Interviewer: Which surface of the target does this minibinder cover?

Designer: The target is a YybH family protein from Oligoflexus, possibly a single domain of it. The binder starts with its second and third helices across a target helix and the neighbouring strand, a patch with many charged side chains and an exposed tyrosine.

Interviewer: The target sequence is: MDTEAIVPEFFKEHSSQAEAEIRALEYELAKAVREGDLRKIMSFYNNDVRAFDMMPPSEFINKSSYQKEAWEECFTDVFDFPVEFEQHDLRVHADGDVAYSHCLIHMKGMTIDGQLLEAWTRNTTGWQKIGGHWMIVHEHNSVPLDKENGVGLMSLAP

The starting binder is: MTKLEKQLLEAYEAAKAKLSPSNQEVLRPVYEEALADLREIIAMFGEDPRPDLVDQFFTAVKLKAKRAVEKNNQ

Folding the sequences together gives this model.
């Protein structure tokens, strides 16, 4: 009773509880990314996560390597914080204890050596409810390739 | 106060009016954290952020408030 009375005037309804939970987690992840809060960022990932990122290797096979070789070396060690980080057109699809989400990510930040970097990427994230908690079990980040030369298009805004 | 900050406050006051005193005390830190978060969003993206971001923000605040009240009622 009290819980449901809090909500109607304050919040937009979502199609399922799982969708609402994942949208809230995506919000908290984006906030942690903007702040460069590595510990909080990594808390969303399952220990056995599999990730496809834009840089080598072809696959990260666990949370520890994804943290070290991607999140630290390509992000938290590179930028001054806060950075701009936004999830555009976030869609969430959930059934039972499995879900996936996708969005277009806009990122803009100043590197520690004074360069302004801006990018648009495509994110798809696989979620699984484990022990009552939604955890990321797969993540895929990509950019389109130029049809003529195969070069990644990091700045292609939607 | 910006429009979004007024919206958050109004929602908080409306929710508070429907709760026991004990649940009002639990809701207050949720509101305070949400206001701080909203101010960071406004500082970064302006007073009229994208509708998608606003929706995500309020969705996240709703769930935090719901969980805080549920935990307190147990």
């Amino acid at each position: 009773m009290d819980t449901e009375a809090i909500v109607p005037e304050f919040f937009k309804e979502h199609s399922s509880q799982a969708e609402a939970e994942i949208r809230a987690l995506e919000y908290e992840l984006a906030k942690a990314v903007r702040e460069g809060d590595l510990r909080k960022i990594m808390s969303f990932y399952n220990n056995d996560v599999r990730a496809f990122d834009m840089m080598p290797p072809s696959e990260f096979i666990n949370k520890s390597s994804y943290q070290k070789e991607a999140w630290e070396e390509c992000f938290t060690d590179v930028f001054d914080f806060p950075v701009e980080f936004e999830q555009h057109d976030l869609r969430v699809h959930a059934d039972g204890d499995v879900a996936y989400s996708h969005c277009l990510i806009h990122m803009k930040g100043m590197t520690i050596d004074g360069q302004l970097l801006e990018a648009w990427t495509r994110n798809t994230t696989g979620w699984q409810k484990i022990g009552g908690h939604w955890m990321i079990v797969h993540e895929h980040n990509s950019v389109p390739l130029d049809k003529e030369n195969g070069v990644g298009l990091m700045s292609l805004a939607p | 106060m910006t429009k979004l900050e007024k919206q958050l406050l109004e929602a908080y006051e409306a929710a508070k009016a429907k709760l026991s005193p004990s649940n009002q005390e639990v809701l207050r830190p949720v509101y305070e954290e949400a206001l701080a978060d909203l101010r960071e969003i406004i500082a970064m993206f302006g007073e009229d952020p994208r509708p998608d971001l606003v929706d995500q923000f309020f969705t996240a605040v709703k769930l935090k408030a719901k969980r805080a009240v549920e935990k307190n009622n147990q």

How much of this is measured?

Designer: None: the structures are computed, and every binding outcome is a prediction with no affinity experiment behind it. Each round makes swaps in the binder and is compared with the running best, initially the starting design.

Interviewer: The first round is Ala11Met/Tyr12Leu/Phe45Tyr. What do the old residues touch?

Designer: Ala11 and Tyr12, in the first helix, have no lasting target contact, while Phe45, in the second, rests against the target's Arg34 and Glu86. The modelled interaction gets weaker. Tyr45 keeps those partners, adds Glu84 and hydrogen-bonds to the Phe85 backbone, but the binder's Thr59 loses target Ala20. Met11 and Leu12 stay off the target, and no single swap can be blamed.

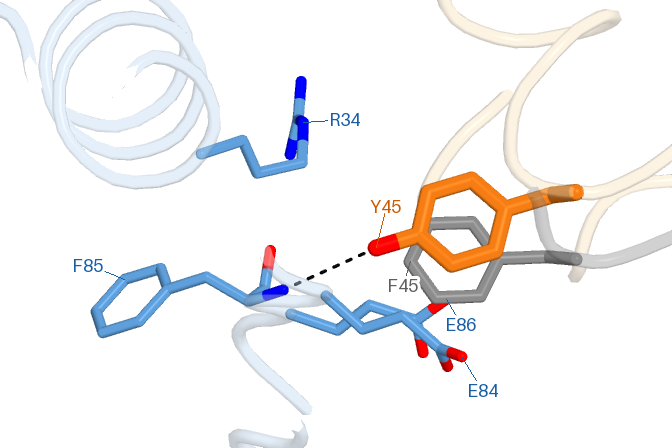
Phe45Tyr beside target Arg34, Glu84, Phe85 and Glu86, with the old side chain gray, the new one orange and target residues blue. Only one of the repeated predictions is pictured each time, with dashes for its possible hydrogen bonds; the text goes by what most predictions agree on, which may be fewer bonds.

Interviewer: What about Lys66Met, in the third helix?

Designer: Lys66 only grazes the target's Gln17. The modelled interaction is essentially unchanged. Methionine finds no steady partner, so there seems little to gain or lose here, and the swap is not kept.

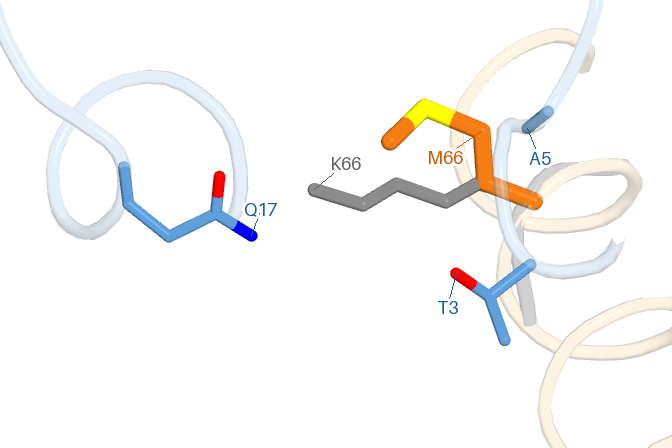
Lys66Met with target Thr3, Ala5 and Gln17.

Interviewer: And its neighbour, with Ala65Gly?

Designer: Ala65 has no regular contact with the target. Glycine weakens the modelled interaction. It makes no contact either, but the binder shifts, its Leu53 leaving target Tyr27 and its Thr59 leaving Ala20. Glycine may loosen the helix that presents them.

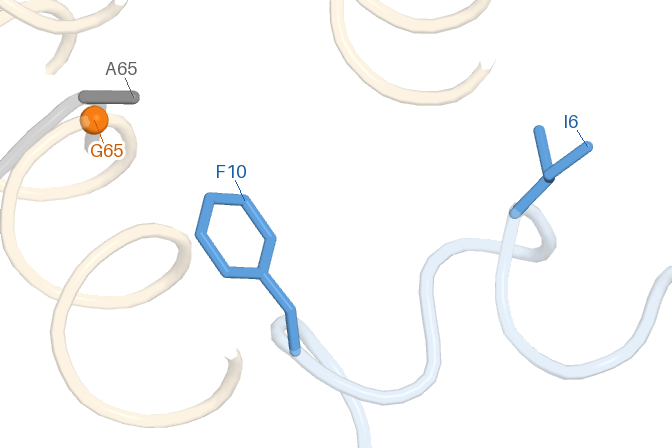
Ala65Gly with target Ile6 and Phe10.

Interviewer: Next comes Leu63Gln.

Designer: Leu63, in the third helix, lies against the target's Ala20 and Glu21. The modelled interaction becomes much weaker, and the binder has no reliable placement. Leucine probably covers the alanine and the carbon stem of the glutamate better than a polar amide can.

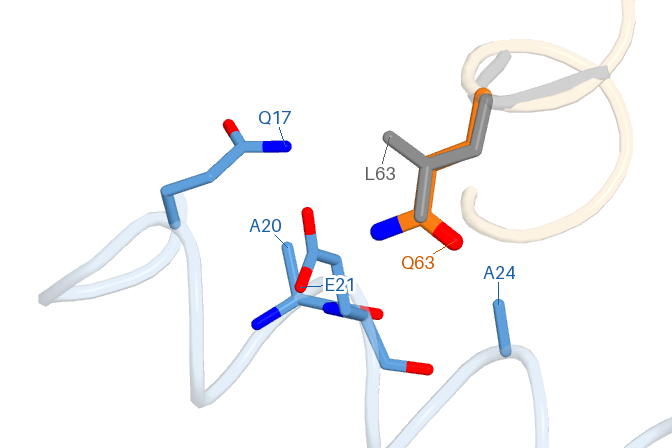
Leu63Gln, overlaid on the earlier pose, with target Gln17, Ala20, Glu21 and Ala24.

Interviewer: How does Asp37His/Ala60Pro/Val61Thr fare?

Designer: Asp37, in the second helix, forms a salt bridge with target Lys31. In the third, Ala60 touches target Ala24 and Tyr27, and Val61 has no steady partner. Together the swaps greatly weaken the modelled interaction, leaving the pose uncertain. Proline is a natural suspect because it breaks a helix's backbone hydrogen bonding, but its effect isn't isolated.

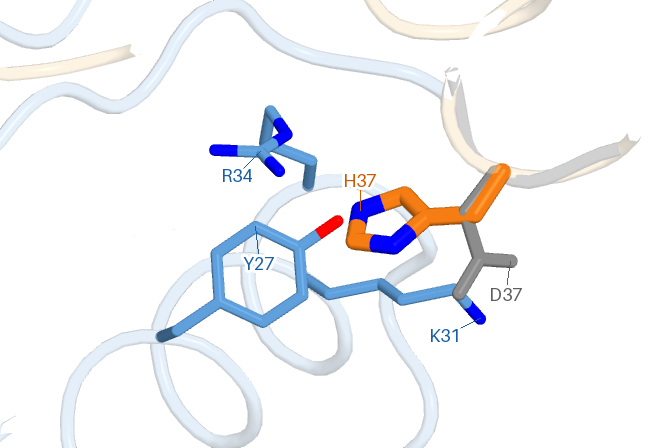
Asp37His, overlaid on the earlier pose, with target Tyr27, Lys31 and Arg34.

Interviewer: What happens with Gln56Thr?

Designer: Gln56, in the third helix, leans on the target's Tyr27 and hydrogen-bonds to its Gln87. Here the modelled interaction is weaker. Threonine still meets the tyrosine but loses the hydrogen bond, probably because it is too short.

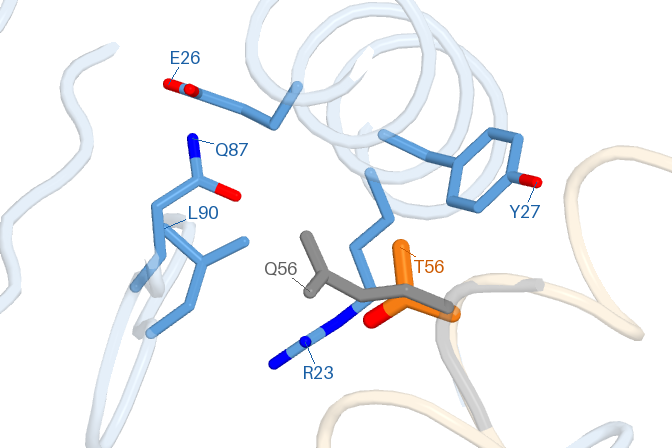
Gln56Thr with target Arg23, Glu26, Tyr27, Gln87 and Leu90.

Interviewer: And Val69Thr, toward the end of that helix?

Designer: Val69 makes no sustained target contact. The swap gives a weaker modelled interaction. Threonine makes none either, so the contacts offer no explanation.

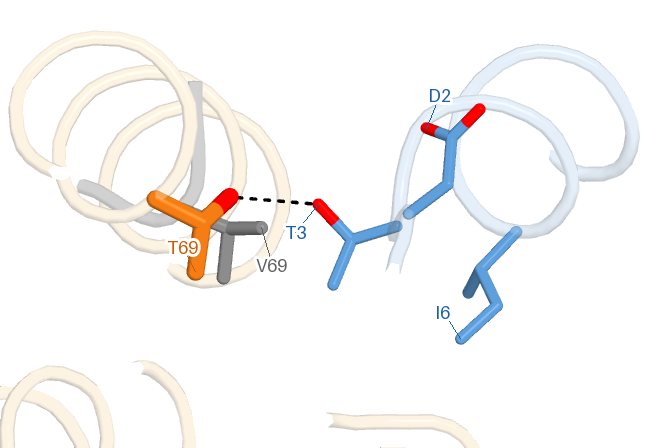
Val69Thr with target Asp2, Thr3 and Ile6.

Interviewer: Asp52Lys reverses a charge.

Designer: Asp52, early in the third helix, hydrogen-bonds to the backbone of target Asp89. The modelled interaction weakens sharply, with no dependable pose. A short carboxylate can accept a hydrogen bond from a backbone NH and lysine's amine cannot, which likely matters more than the target residue's negative charge.

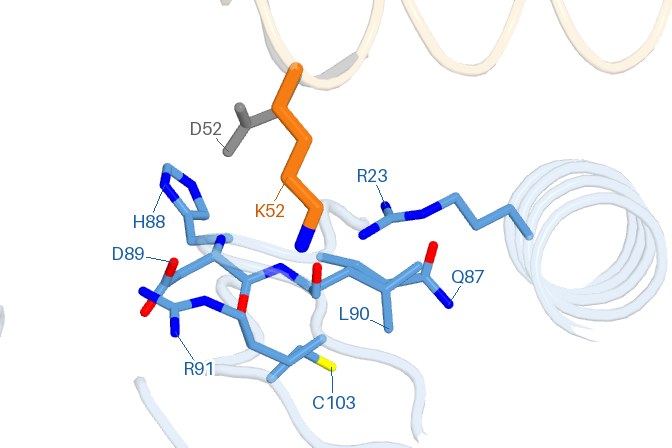
Asp52Lys, overlaid on the earlier pose, with target residues including Arg23, His88, Asp89 and Leu90.

Interviewer: What does Ile41Lys do?

Designer: Ile41, in the second helix, sits against target Tyr27. With lysine the modelled interaction is far weaker, and the placement is unresolved. The swap presumably takes nonpolar cover from the ring while bringing positive charge near the target's Arg34.

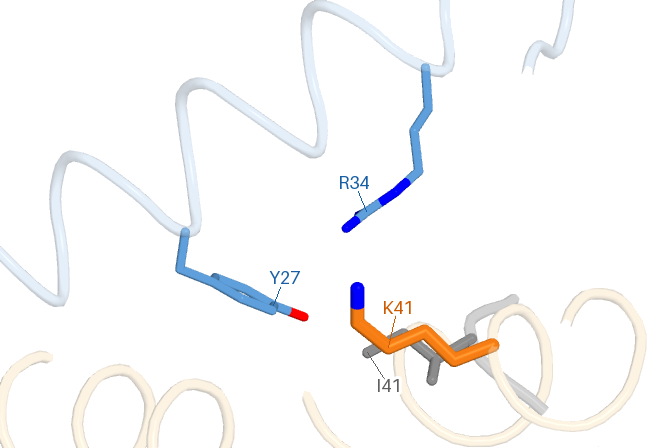
Ile41Lys with target Tyr27 and Arg34.

Interviewer: Back to position 56, with Gln56Leu.

Designer: The running best still has glutamine there, touching target Tyr27 and bonding to Gln87. Leucine makes the modelled interaction much weaker, and no trustworthy pose emerges. It has more reach than threonine but cannot hydrogen-bond, so both results suggest a need for length and a polar tip together.

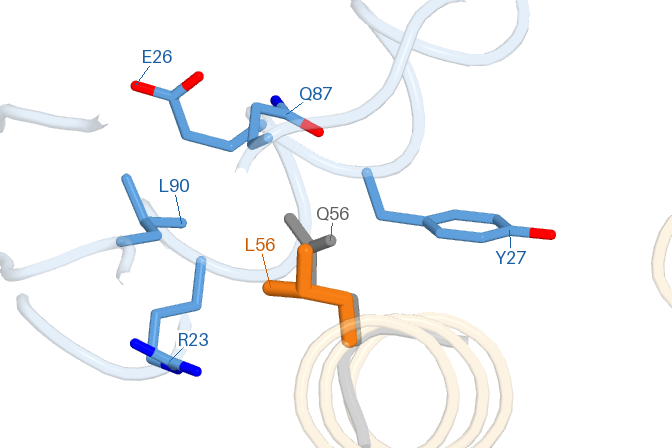
Gln56Leu with target Arg23, Glu26, Tyr27, Gln87 and Leu90.

Interviewer: How about Leu19Gln?

Designer: Leu19 lies in the loop after the first helix, without a steady target partner. There is a large weakening of the modelled interaction, and the binder's position becomes unclear. Target contacts don't account for it; perhaps leucine helps hold the binder's own helices together.

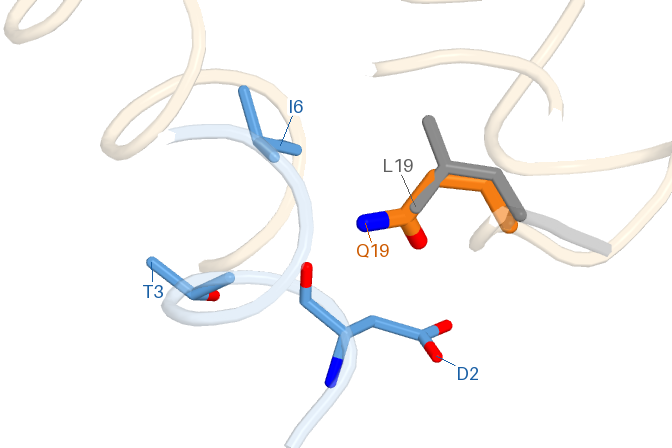
Leu19Gln, overlaid on the earlier pose, with target Asp2, Thr3 and Ile6.

Interviewer: And Phe45Gln on its own?

Designer: Phe45 lies against target Arg34 and Glu86. The modelled interaction ends up far weaker, without a convincing pose. A flat ring probably suits those long side chains better than a flexible amide. The tyrosine variant kept both contacts, though its companion swaps leave its merit unknown.

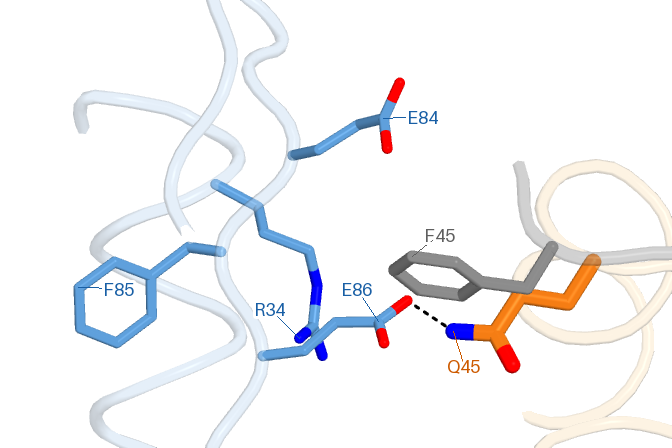
Phe45Gln with target Arg34, Glu84, Phe85 and Glu86.

Interviewer: Asp37Glu lengthens a side chain and keeps its charge.

Designer: Asp37 pairs with target Lys31. The modelled interaction gets much weaker. Glutamate still touches Lys31 and hydrogen-bonds to Tyr27, but the salt bridge goes and its charge approaches the target's Glu28. The binder's Met44 also loses Glu84. The extra length appears to misplace the carboxylate.

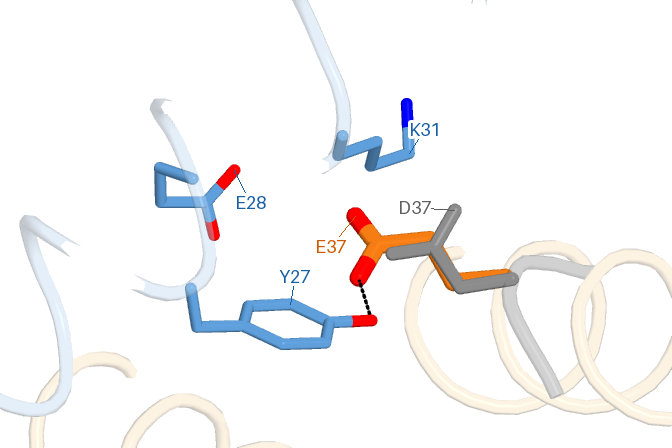
Asp37Glu with target Tyr27, Glu28 and Lys31.

Interviewer: What comes of Arg50His/Ala60Tyr/Lys66Met?

Designer: Arg50, in the loop before the third helix, forms a salt bridge with target Glu86, bonds to the Gln87 backbone and touches His88. Ala60 meets target Ala24 and Tyr27, and Lys66 brushes Gln17. The modelled interaction gets stronger, making this the running best.

His50 keeps only target His88, now with a hydrogen bond. Tyr60 extends its coverage to Glu28, and Met66 reaches Ile6. Elsewhere, the binder's Asp55 pairs with Arg23, its Gln56 meets Leu90 and its Val69 meets Asp2, while its Lys64 loses a salt bridge to Glu28. Broader packing may outweigh the lost charge pairs, but credit can't be assigned, and Lys66Met alone made no clear difference.

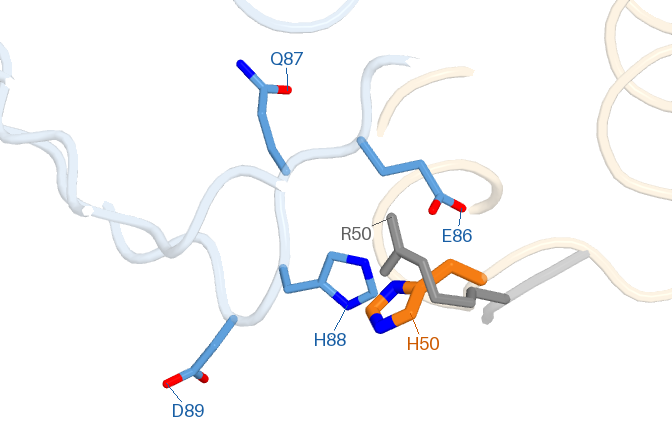
Arg50His with target Glu86, Gln87, His88 and Asp89.

Interviewer: On that design, what about Lys62Gly?

Designer: Lys62, in the third helix, scarcely reaches target Ile6. Glycine strengthens the modelled interaction and joins the running best. It only skims target Phe10 and Phe11, but the binder's first helix now engages Glu9, through packing by Ala14 and Ala15 and a salt bridge from Lys18. The binder's Met66 and Val69 lose Ile6 and Asp2, respectively. Removing a long side chain plausibly lets the target's N-terminal helix settle closer.

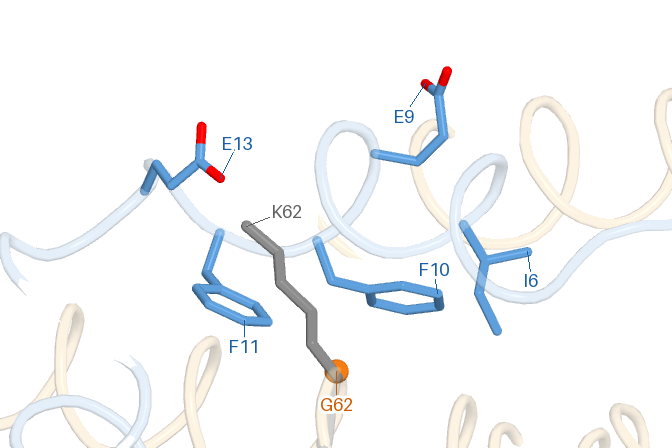
Lys62Gly with target Ile6, Glu9, Phe10, Phe11 and Glu13.

Interviewer: Then His50Asn.

Designer: His50 touches and hydrogen-bonds to target His88. The modelled interaction comes out stronger, so asparagine is carried forward. It stays against His88 and recovers the bond to the Gln87 backbone that arginine made. The binder's Asp52 gains packing with Asp89 and a bond to the Leu90 backbone, and its Ala65 meets Ile6. Its Leu19 loses Ile6, and its Arg67 loses a salt bridge to Glu21. A compact amide may seat the loop more snugly along the strand.

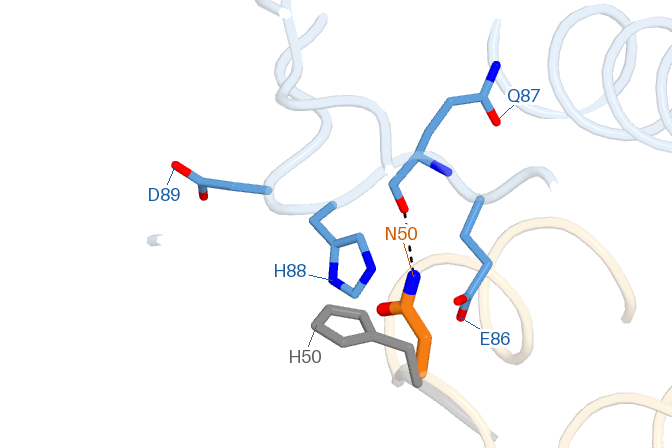
His50Asn with target Glu86, Gln87, His88 and Asp89.

Interviewer: What does Met66Ile change?

Designer: In the running best, Met66 rests on target Ile6 and Val7. The modelled interaction holds about level. Isoleucine touches Thr3, Ile6 and Phe11, apparently trading one nonpolar fit for another, and methionine stays.

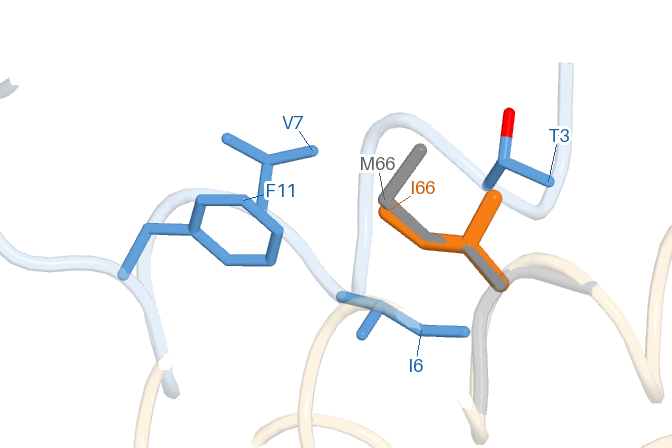
Met66Ile with target Thr3, Ile6, Val7 and Phe11.

Interviewer: And Asp37Ile?

Designer: Asp37 by now only brushes target Tyr27 and Lys31. Isoleucine leaves the modelled interaction far weaker. It lies against Lys31, while farther away the binder's Ala15 loses Glu9 and its Leu19 and Asn23 lose Asp2. With no salt bridge left to break, local contacts explain little. Given the glutamate result, a small polar side chain may simply fit best.

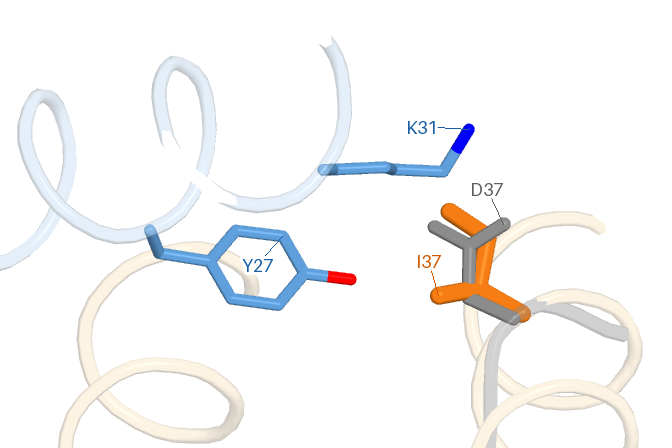
Asp37Ile with target Tyr27 and Lys31.

Interviewer: Which design is best overall?

Designer: The one carrying Arg50Asn/Ala60Tyr/Lys62Gly/Lys66Met. Its modelled interaction is far stronger than the starting design's, and its interface is predicted with confidence. Its sequence is: MTKLEKQLLEAYEAAKAKLSPSNQEVLRPVYEEALADLREIIAMFGEDPNPDLVDQFFTYVGLKAMRAVEKNNQ

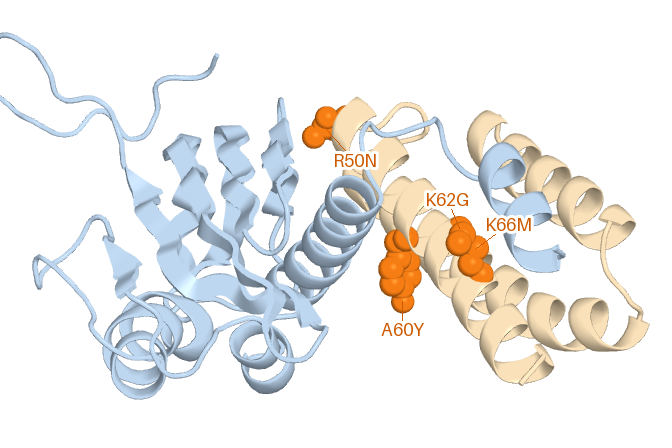
The final complex, with the target pale blue, the binder pale orange and the side chains that differ from the start as orange spheres.

Interviewer: So what does this target want from a binder?

Designer: The predictions favor nonpolar and aromatic cover along the central target helix: the binder's Ile41, Leu53, Phe57 and Tyr60 around Tyr27, Leu63 over Ala20, and Met44 and Phe45 by Arg34. Tyr60's own contribution remains unseparated. Along the target's strand and following loop, they favor well-placed hydrogen bonds from the binder's Asn50, Asp52 and Gln56. Facing the target's N-terminal helix, they favor glycine at binder position 62 and accept methionine or isoleucine at 66.

They argue against polar replacements for the binder's Leu19, Ile41, Phe45, Leu63 or Val69, lysine at 52, loss of the amide at 56 and glycine at 65. At 37 they favor keeping aspartate, over both a longer acid and a nonpolar side chain.